Q: What surface does this nanobody cover on its target, a DUF6795 domain-containing protein from Vibrio?

The target sequence: MLSASYPISGIADIISLSPNPNKVAPAVSGQLFENQQPVPGATVVRTIITNRTIVEIVKTDKNGYFKFTPFHYDFPIQTKSSDTIRSMINITAEYGKNSKAIWSSEHAGSHYLPFMPPAMKDLSCDMNESVNLYEFSSGYQQILPTRVTSVCQLSRE

The starting nanobody: DVQLVESGGGLVQPGGSLRLSCAASGFTVSTNATGWFRQAPGKEREFIGAISPRTGTAYYAVSEKGRFTISRDNSKNTLYLQMNSLRPEDTAVYYCAAVRGDYGSFDVDSIDYWGQGTLVTVSS

Modelled complex:
């Protein structure tokens, strides 16, 4: 409905010069296991680092599931933009005295990348597995792949 | 009936150390996620770090480079912030913060309970 002869600048259909939220982390959903058994009541922490740091703490449910809702800032991109901002998204599961990387990535800019929502959906993570390095296309031809470290079984785009 | 009362602020010279306390009542620090923020004059309230209620694991803003340590004493229902190698830019009002329950977001707008703050001044 609201496209309304929008956009006012008329230049980039994806880039908003109006007060659209700065979407810094997508929704995440997953299931935590230890040796193929669901882990209920475990702590899962998402740390989002841009020019600020946000820490979100959740617990796995009785079947080991956890989720995070999308996170955004209400600041317009053009009022808070920095061409050199690097963003980090780190998700850590705590089990006993140990922790494992559910997701660890870094990318240029403050907005999350197009591959991240599908890659962060329905994660399957076993605390007894090895942490692995994955590479994802950023979605742009001239930009290097984004590296993700995870104990989870990540699927391709 | 929830209260958070910070103490331990004061004047300290650069390079010094200071330990802040946050006495909690109306909830327990072992069952609620808690943390610290600070606010320098004319600036927005800034996240320092948070402590996981179940494991006691602390998660810090990147900028502190290990100078600050968050801990707690469950028997005294008290949260602590140990600050070392203090610098003039650490001058701020320091607030403890808590969310309602053992999970939540440590974003300024999502905090359920704030203390009144304690002033730390780092100056020669």
């Amino acid at each position: 409905m609201l496209s309304a002869s929008y956009p006012i600048s008329g230049i980039a259909d994806i880039i908003s010069l109006s007060p659209n939220p700065n979407k810094v982390a997508p929704a995440v959903s997953g299931q935590l296991f230890e040796n193929q058994q669901p882990v209920p009541g475990a702590t899962v922490v998402r740390t989002i680092i841009t020019n600020r740091t946000i820490v979100e703490i959740v617990k796995t449910d009785k079947n080991g599931y956890f989720k995070f809702t999308p996170f955004h800032y209400d600041f317009p991109i053009q009022t808070k933009s920095s061409d050199t901002i690097r963003s980090m998204i780190n998700i850590t599961a705590e089990y006993g005295k140990n922790s494992k990387a559910i997701w660890s990535s870094e990318h240029a800019g403050s907005h999350y990348l197009p591959f991240m929502p599908p890659a962060m959906k329905d994660l399957s993570c076993d605390m007894n597995e090895s942490v692995n390095l994955y590479e994802f296309s950023s979605g742009y031809q001239q930009i290097l792949p984004t590296r993700v470290t995870s104990v989870c079984q990540l699927s391709r785009e | 009936d929830v209260q958070l009362v910070e103490s331990g602020g004061g004047l300290v010279q650069p390079g010094g150390s200071l330990r802040l306390s946050c006495a909690a009542s109306g909830f327990t620090v072992s069952t609620n996620a808690t943390g610290w923020f600070r606010q320098a004059p004319g600036k927005e309230r800034e996240f320092i770090g948070a402590i996981s209620p179940r494991t006691g694991t602390a998660y810090y803003a990147v900028s502190e480079k290990g100078r600050f340590t968050i801990s707690r004493d469950n028997s005294k229902n008290t949260l602590y912030l140990q600050m070392n190698s203090l610098r003039p830019e650490d001058t701020a009002v320091y607030y403890c913060a808590a969310v309602r329950g053992d999970y939540g977001s440590f974003d300024v707008d999502s905090i359920d309970y704030w203390g009144q703050g304690t002033l730390v001044t780092v100056s020669s």

A: It covers a patch of beta strands and adjoining loop, where hydrophobic target residues such as V45, V55 and I57 lie among charged ones such as R52, K59 and E94. All structures and outcomes here are predicted, not measured. Numbering is sequential along each chain, and "the reference" means the best design so far.

Q: The first trial is Y59W in CDR2. Y59 rests on target V45, V55 and E94 and hydrogen-bonds to E94. Is the edit likely to make the binder stickier?

A: No, likely far less sticky. The variant has no reliable pose. Tryptophan may be too bulky, or unable to reproduce the bond to E94.

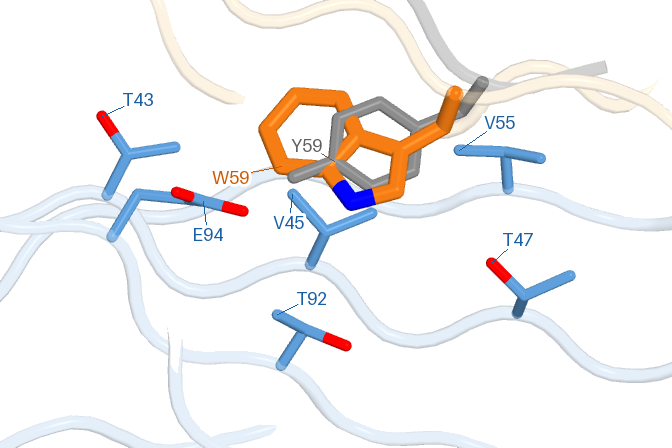
Y59W near target V45, V55 and E94, with the old side chain gray, the new one orange and target residues blue. Dashes in these pictures mark polar contacts in a single prediction; the description keeps to bonds found in a majority of the models.

Q: S105 in CDR3 only grazes target I54, V55 and E56. Is the S105W variant a stronger binder than the reference?

A: No, it is predicted to be much weaker, with no convincing placement. Its neighbours G104 and F106 make backbone hydrogen bonds to target I57 and V55, and a large ring could disrupt that pairing.

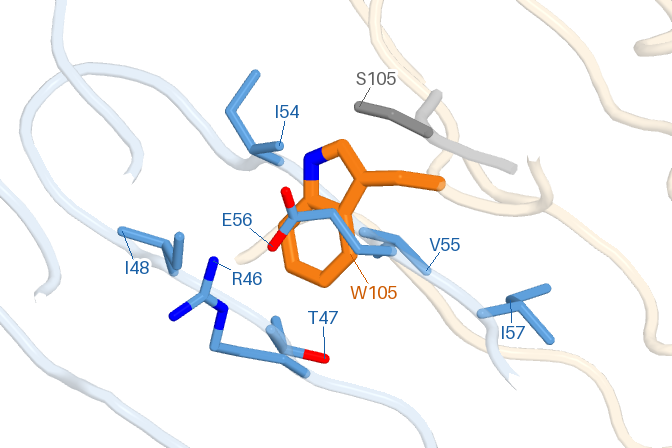
S105W laid onto the reference pose, beside target I54, V55 and E56.

Q: In CDR3, Y103 lies against target V58, and D107 against I54 and F71. Does Y103W+D107I make a better or a worse binder?

A: A far worse one, by prediction. No dependable complex emerges, and neither edit can be blamed alone.

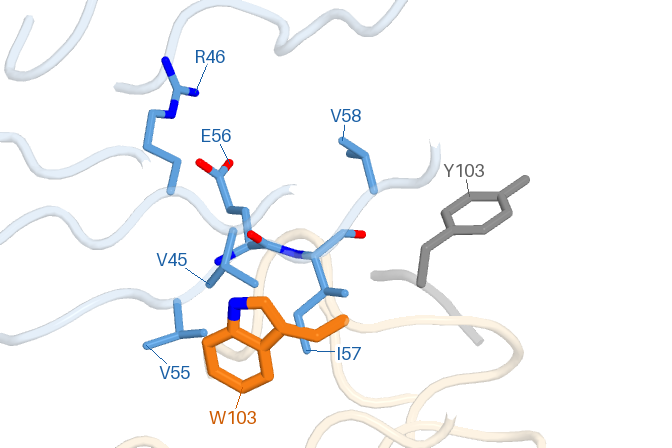
Y103W laid onto the reference pose, near target E56, I57 and V58.

Q: Would you expect S105T, at the serine skimming target I54, V55 and E56, to loosen the binder's hold?

A: No, it is expected to tighten it, and S105T enters the reference. Threonine settles against target E56. Its extra methyl probably fills a small gap, and its branched shape suits an extended backbone.

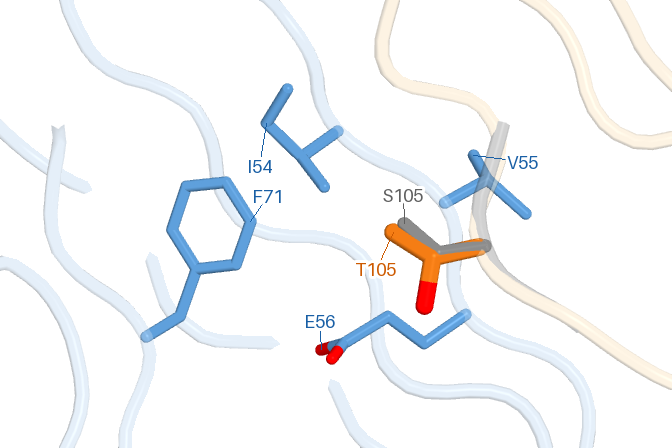
S105T beside target I54, V55 and E56.

Q: With T105 now against target E56, is T105F likely to make the binder stickier?

A: No, likely much less sticky, and the pose becomes uncertain. As with tryptophan, there seems to be no room for an aromatic ring.

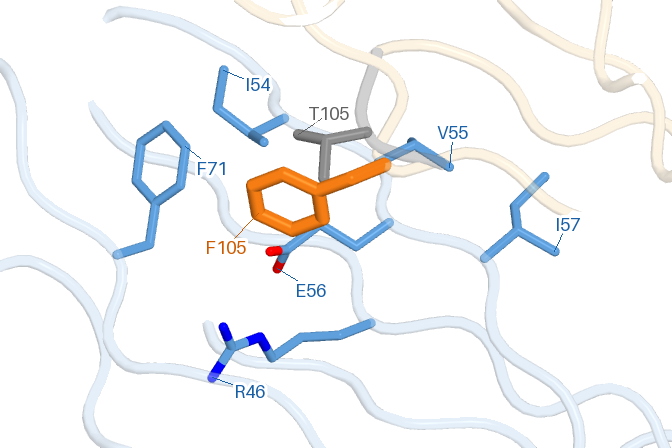
T105F laid onto the reference pose, near target I54, V55 and E56.

Q: In this reference, Y103 contacts target I57, V58 and K59. Is the Y103L variant a stronger binder?

A: No, it is modelled as about equivalent, so tyrosine stays. Leucine reaches the same residues, suggesting that neither the ring nor its hydroxyl is essential.

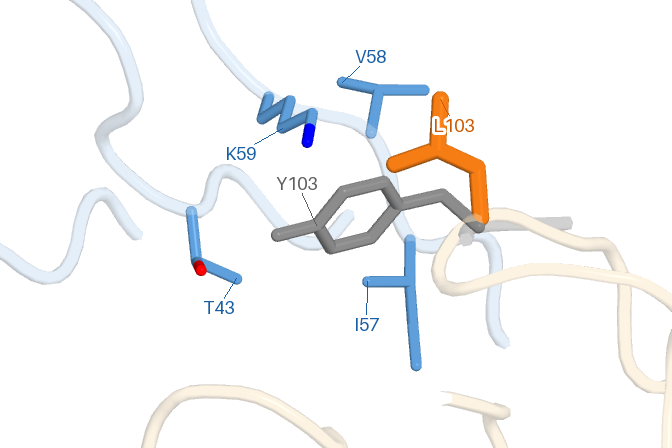
Y103L beside target I57, V58 and K59.

Q: S52 in CDR2 lightly touches target T43, I57 and E94. Does S52D make the binder better or worse?

A: Far worse in the predictions, with no trustworthy pose. A plausible cause is repulsion between the new carboxylate and target E94.

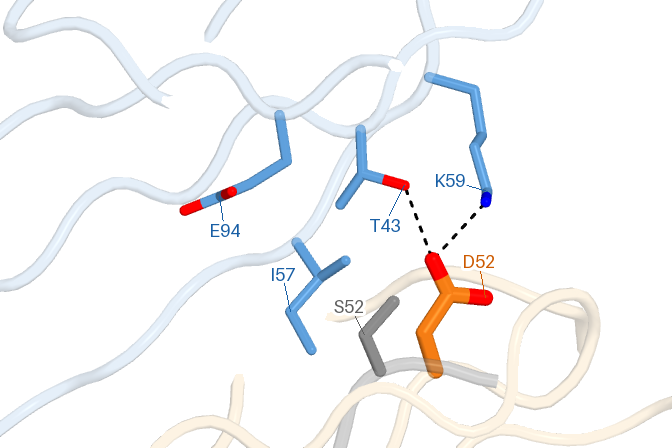
S52D near target T43, I57 and E94.

Q: D107 sits against target I54 and F71. Would you expect D107S to loosen the hold?

A: No, the computed hold is about unchanged, and D107 stays. Serine only brushes I54, so the aspartate's packing appears to contribute little.

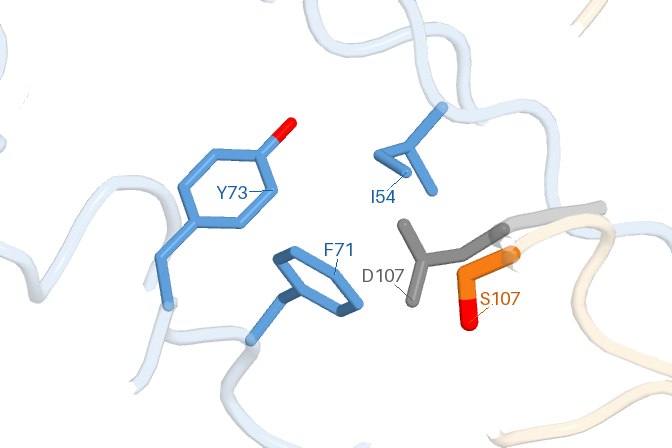
D107S near target I54, F71 and Y73.

Q: T105N+D107I replaces the threonine on target E56 and the aspartate on I54 and F71. Is it likely to make the binder stickier?

A: No, likely far less sticky. N105 still meets E56, and I107 meets I54 but not F71, which hardly explains so large a drop. D107I appears in both this pair and the earlier unfavorable one, but neither isolates it.

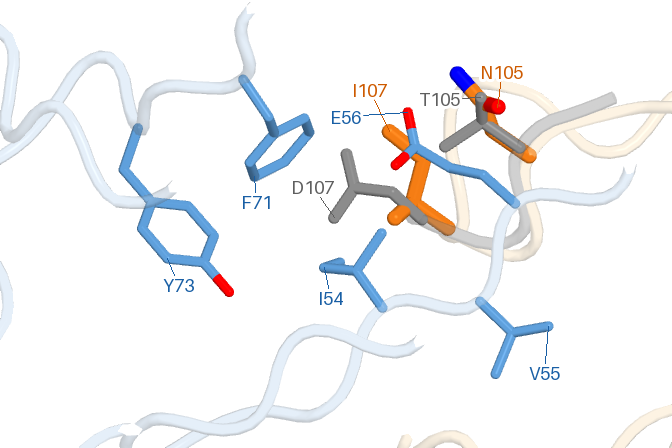
T105N+D107I near target I54, E56 and F71.

Q: T55 in CDR2 hydrogen-bonds to target E94. Is the T55S variant stronger than the reference?

A: Yes, it is predicted to be stronger, and T55S is carried forward. Serine keeps the bond, while binder Y103 loses its packing on target I57. The smaller residue may position its hydroxyl more easily, but the contacts show no clear reason for the gain.

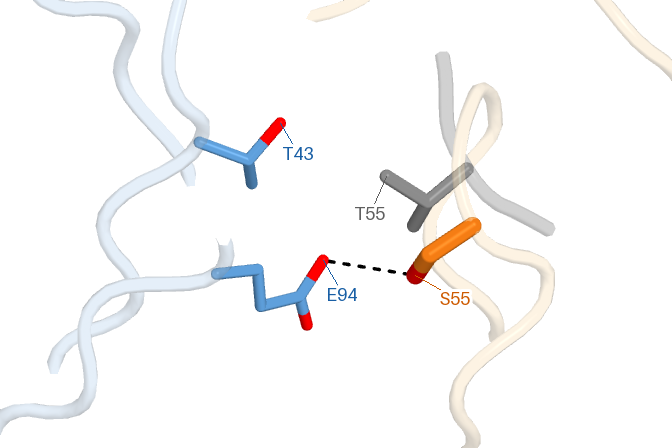
T55S beside target T43 and E94.

Q: T105 leans on target E56. Does going back with T105S give a better or a worse binder?

A: A worse one, as modelled, so threonine remains. Serine again only skims target I54, V55 and E56, and a salt bridge from binder D107 to target R52 disappears. This supports the idea that the methyl helps seat the loop.

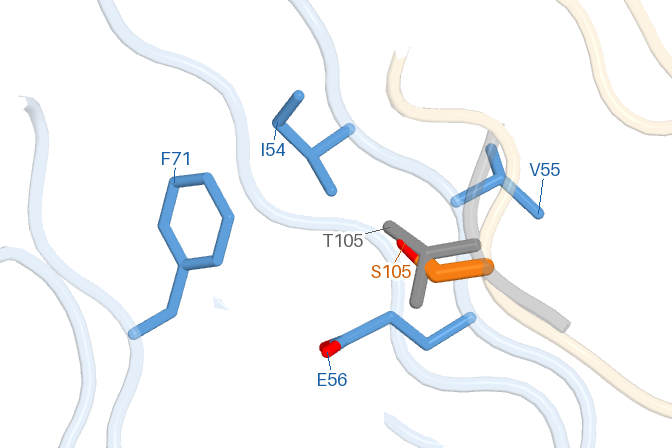
T105S beside target I54, V55 and E56.

Q: T57 in CDR2 scarcely reaches target E94. Would you expect T57F to loosen the hold?

A: No, the predicted hold tightens, and T57F joins the reference. The ring lies across target E94, K97, N98 and S99, probably covering surface that threonine cannot reach. The gain comes despite the loss of binder D107's salt bridge to target R52.

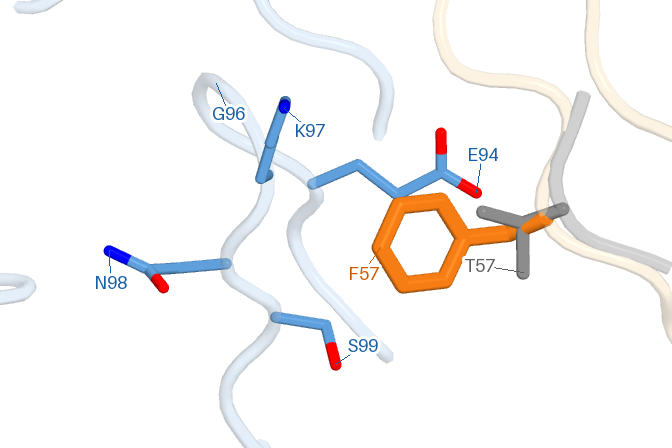
T57F beside target E94, K97, N98 and S99.

Q: A33 in CDR1 grazes target I57, while D102 in CDR3 rests on target K59 and forms a salt bridge with it. Is A33I+D102E likely to make the binder stickier?

A: Yes, likely stickier, and both edits are kept. I33 presses against target I57, whereas E102 gives up K59 and just brushes I57. Elsewhere, binder Y103 gains packing on I57 and K59, D107 regains its bridge to R52, and F106 loses packing on I57. Better hydrophobic cover from I33 is a reasonable explanation, but the two edits' effects cannot be separated.

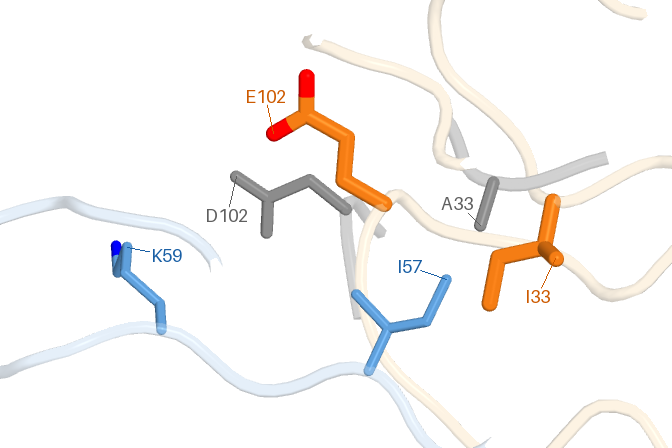
A33I+D102E near target I57 and K59.

Q: S52 now hydrogen-bonds to target E94, and Y103 lies along target I57, V58 and K59. Is the S52Y+Y103W variant a stronger binder?

A: No, it is computed to be far weaker, with no settled pose. Tyrosine may crowd the space beside E94, tryptophan may fit poorly along the strand, or both.

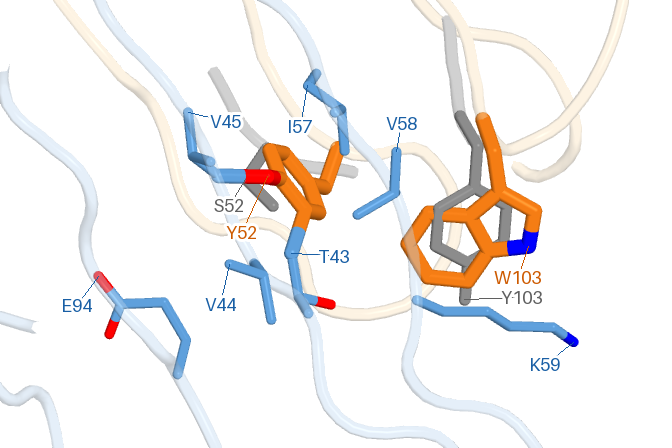
S52Y+Y103W near target I57, V58, K59 and E94.

Q: Y59 contacts target V45 and hydrogen-bonds to E94, and Y103 still covers I57, V58 and K59. Does Y59R+Y103G make the binder better or worse?

A: Neither; predicted binding stays comparable, and the reference stands. R59 lies on target V45 and V55 and forms a salt bridge with E94, while G103 keeps only slight contact with I57. Binder E102 gains a bridge to target K59, though binder R54 brings a like charge near that lysine. Gains and losses may cancel, with flexible arginine apparently fitting where tryptophan does not.

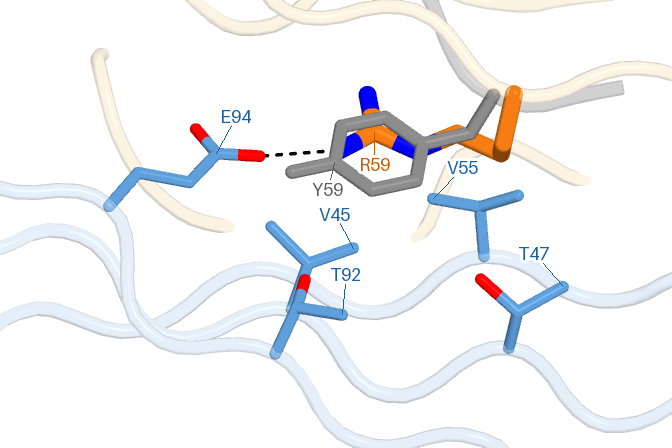
Y59R beside target V45, V55 and E94.

Q: Which design ranks highest overall?

A: The one carrying A33I+T55S+T57F+D102E+S105T, which is predicted to bind far better than the start.

Its sequence: DVQLVESGGGLVQPGGSLRLSCAASGFTVSTNITGWFRQAPGKEREFIGAISPRSGFAYYAVSEKGRFTISRDNSKNTLYLQMNSLRPEDTAVYYCAAVRGEYGTFDVDSIDYWGQGTLVTVSS

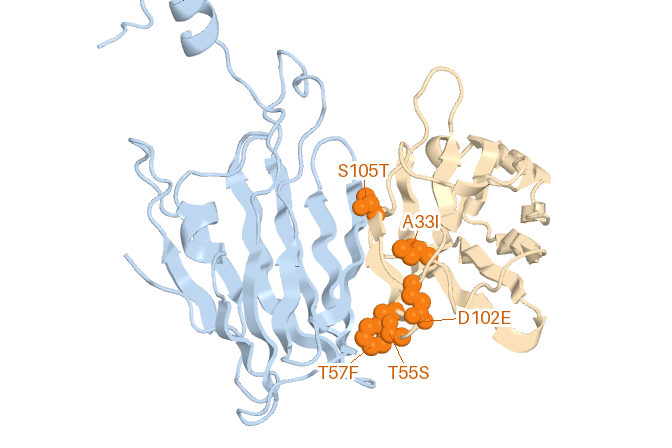
The whole final complex, with the target pale blue, the binder pale orange and side chains that differ from the start as orange spheres.

Q: What does this target want from a binder?

A: The predictions favor a CDR3 that pairs with the target strand, through backbone bonds from G104 and F106 to target I57 and V55, with a compact threonine between them at 105. Around target E94 they favor hydrogen-bond donors from CDR2: serines at 52 and 55, and tyrosine at 59, where arginine may also serve. Phenylalanine at binder position 57 extends the contact toward target K97 and S99.

In the best model, binder I33 covers target I57, framework F47 covers T53 and V55, and framework V62 meets I49. Binder D107 and D109 pair with target R52. Positions 103 and 107 appear more forgiving, accepting leucine and serine respectively.

The predictions argue against aromatic rings at 105, aspartate at 52 and tryptophan at 59. S52Y, Y103W, T105N and D107I also deserve caution, although the evidence against them comes only from paired edits.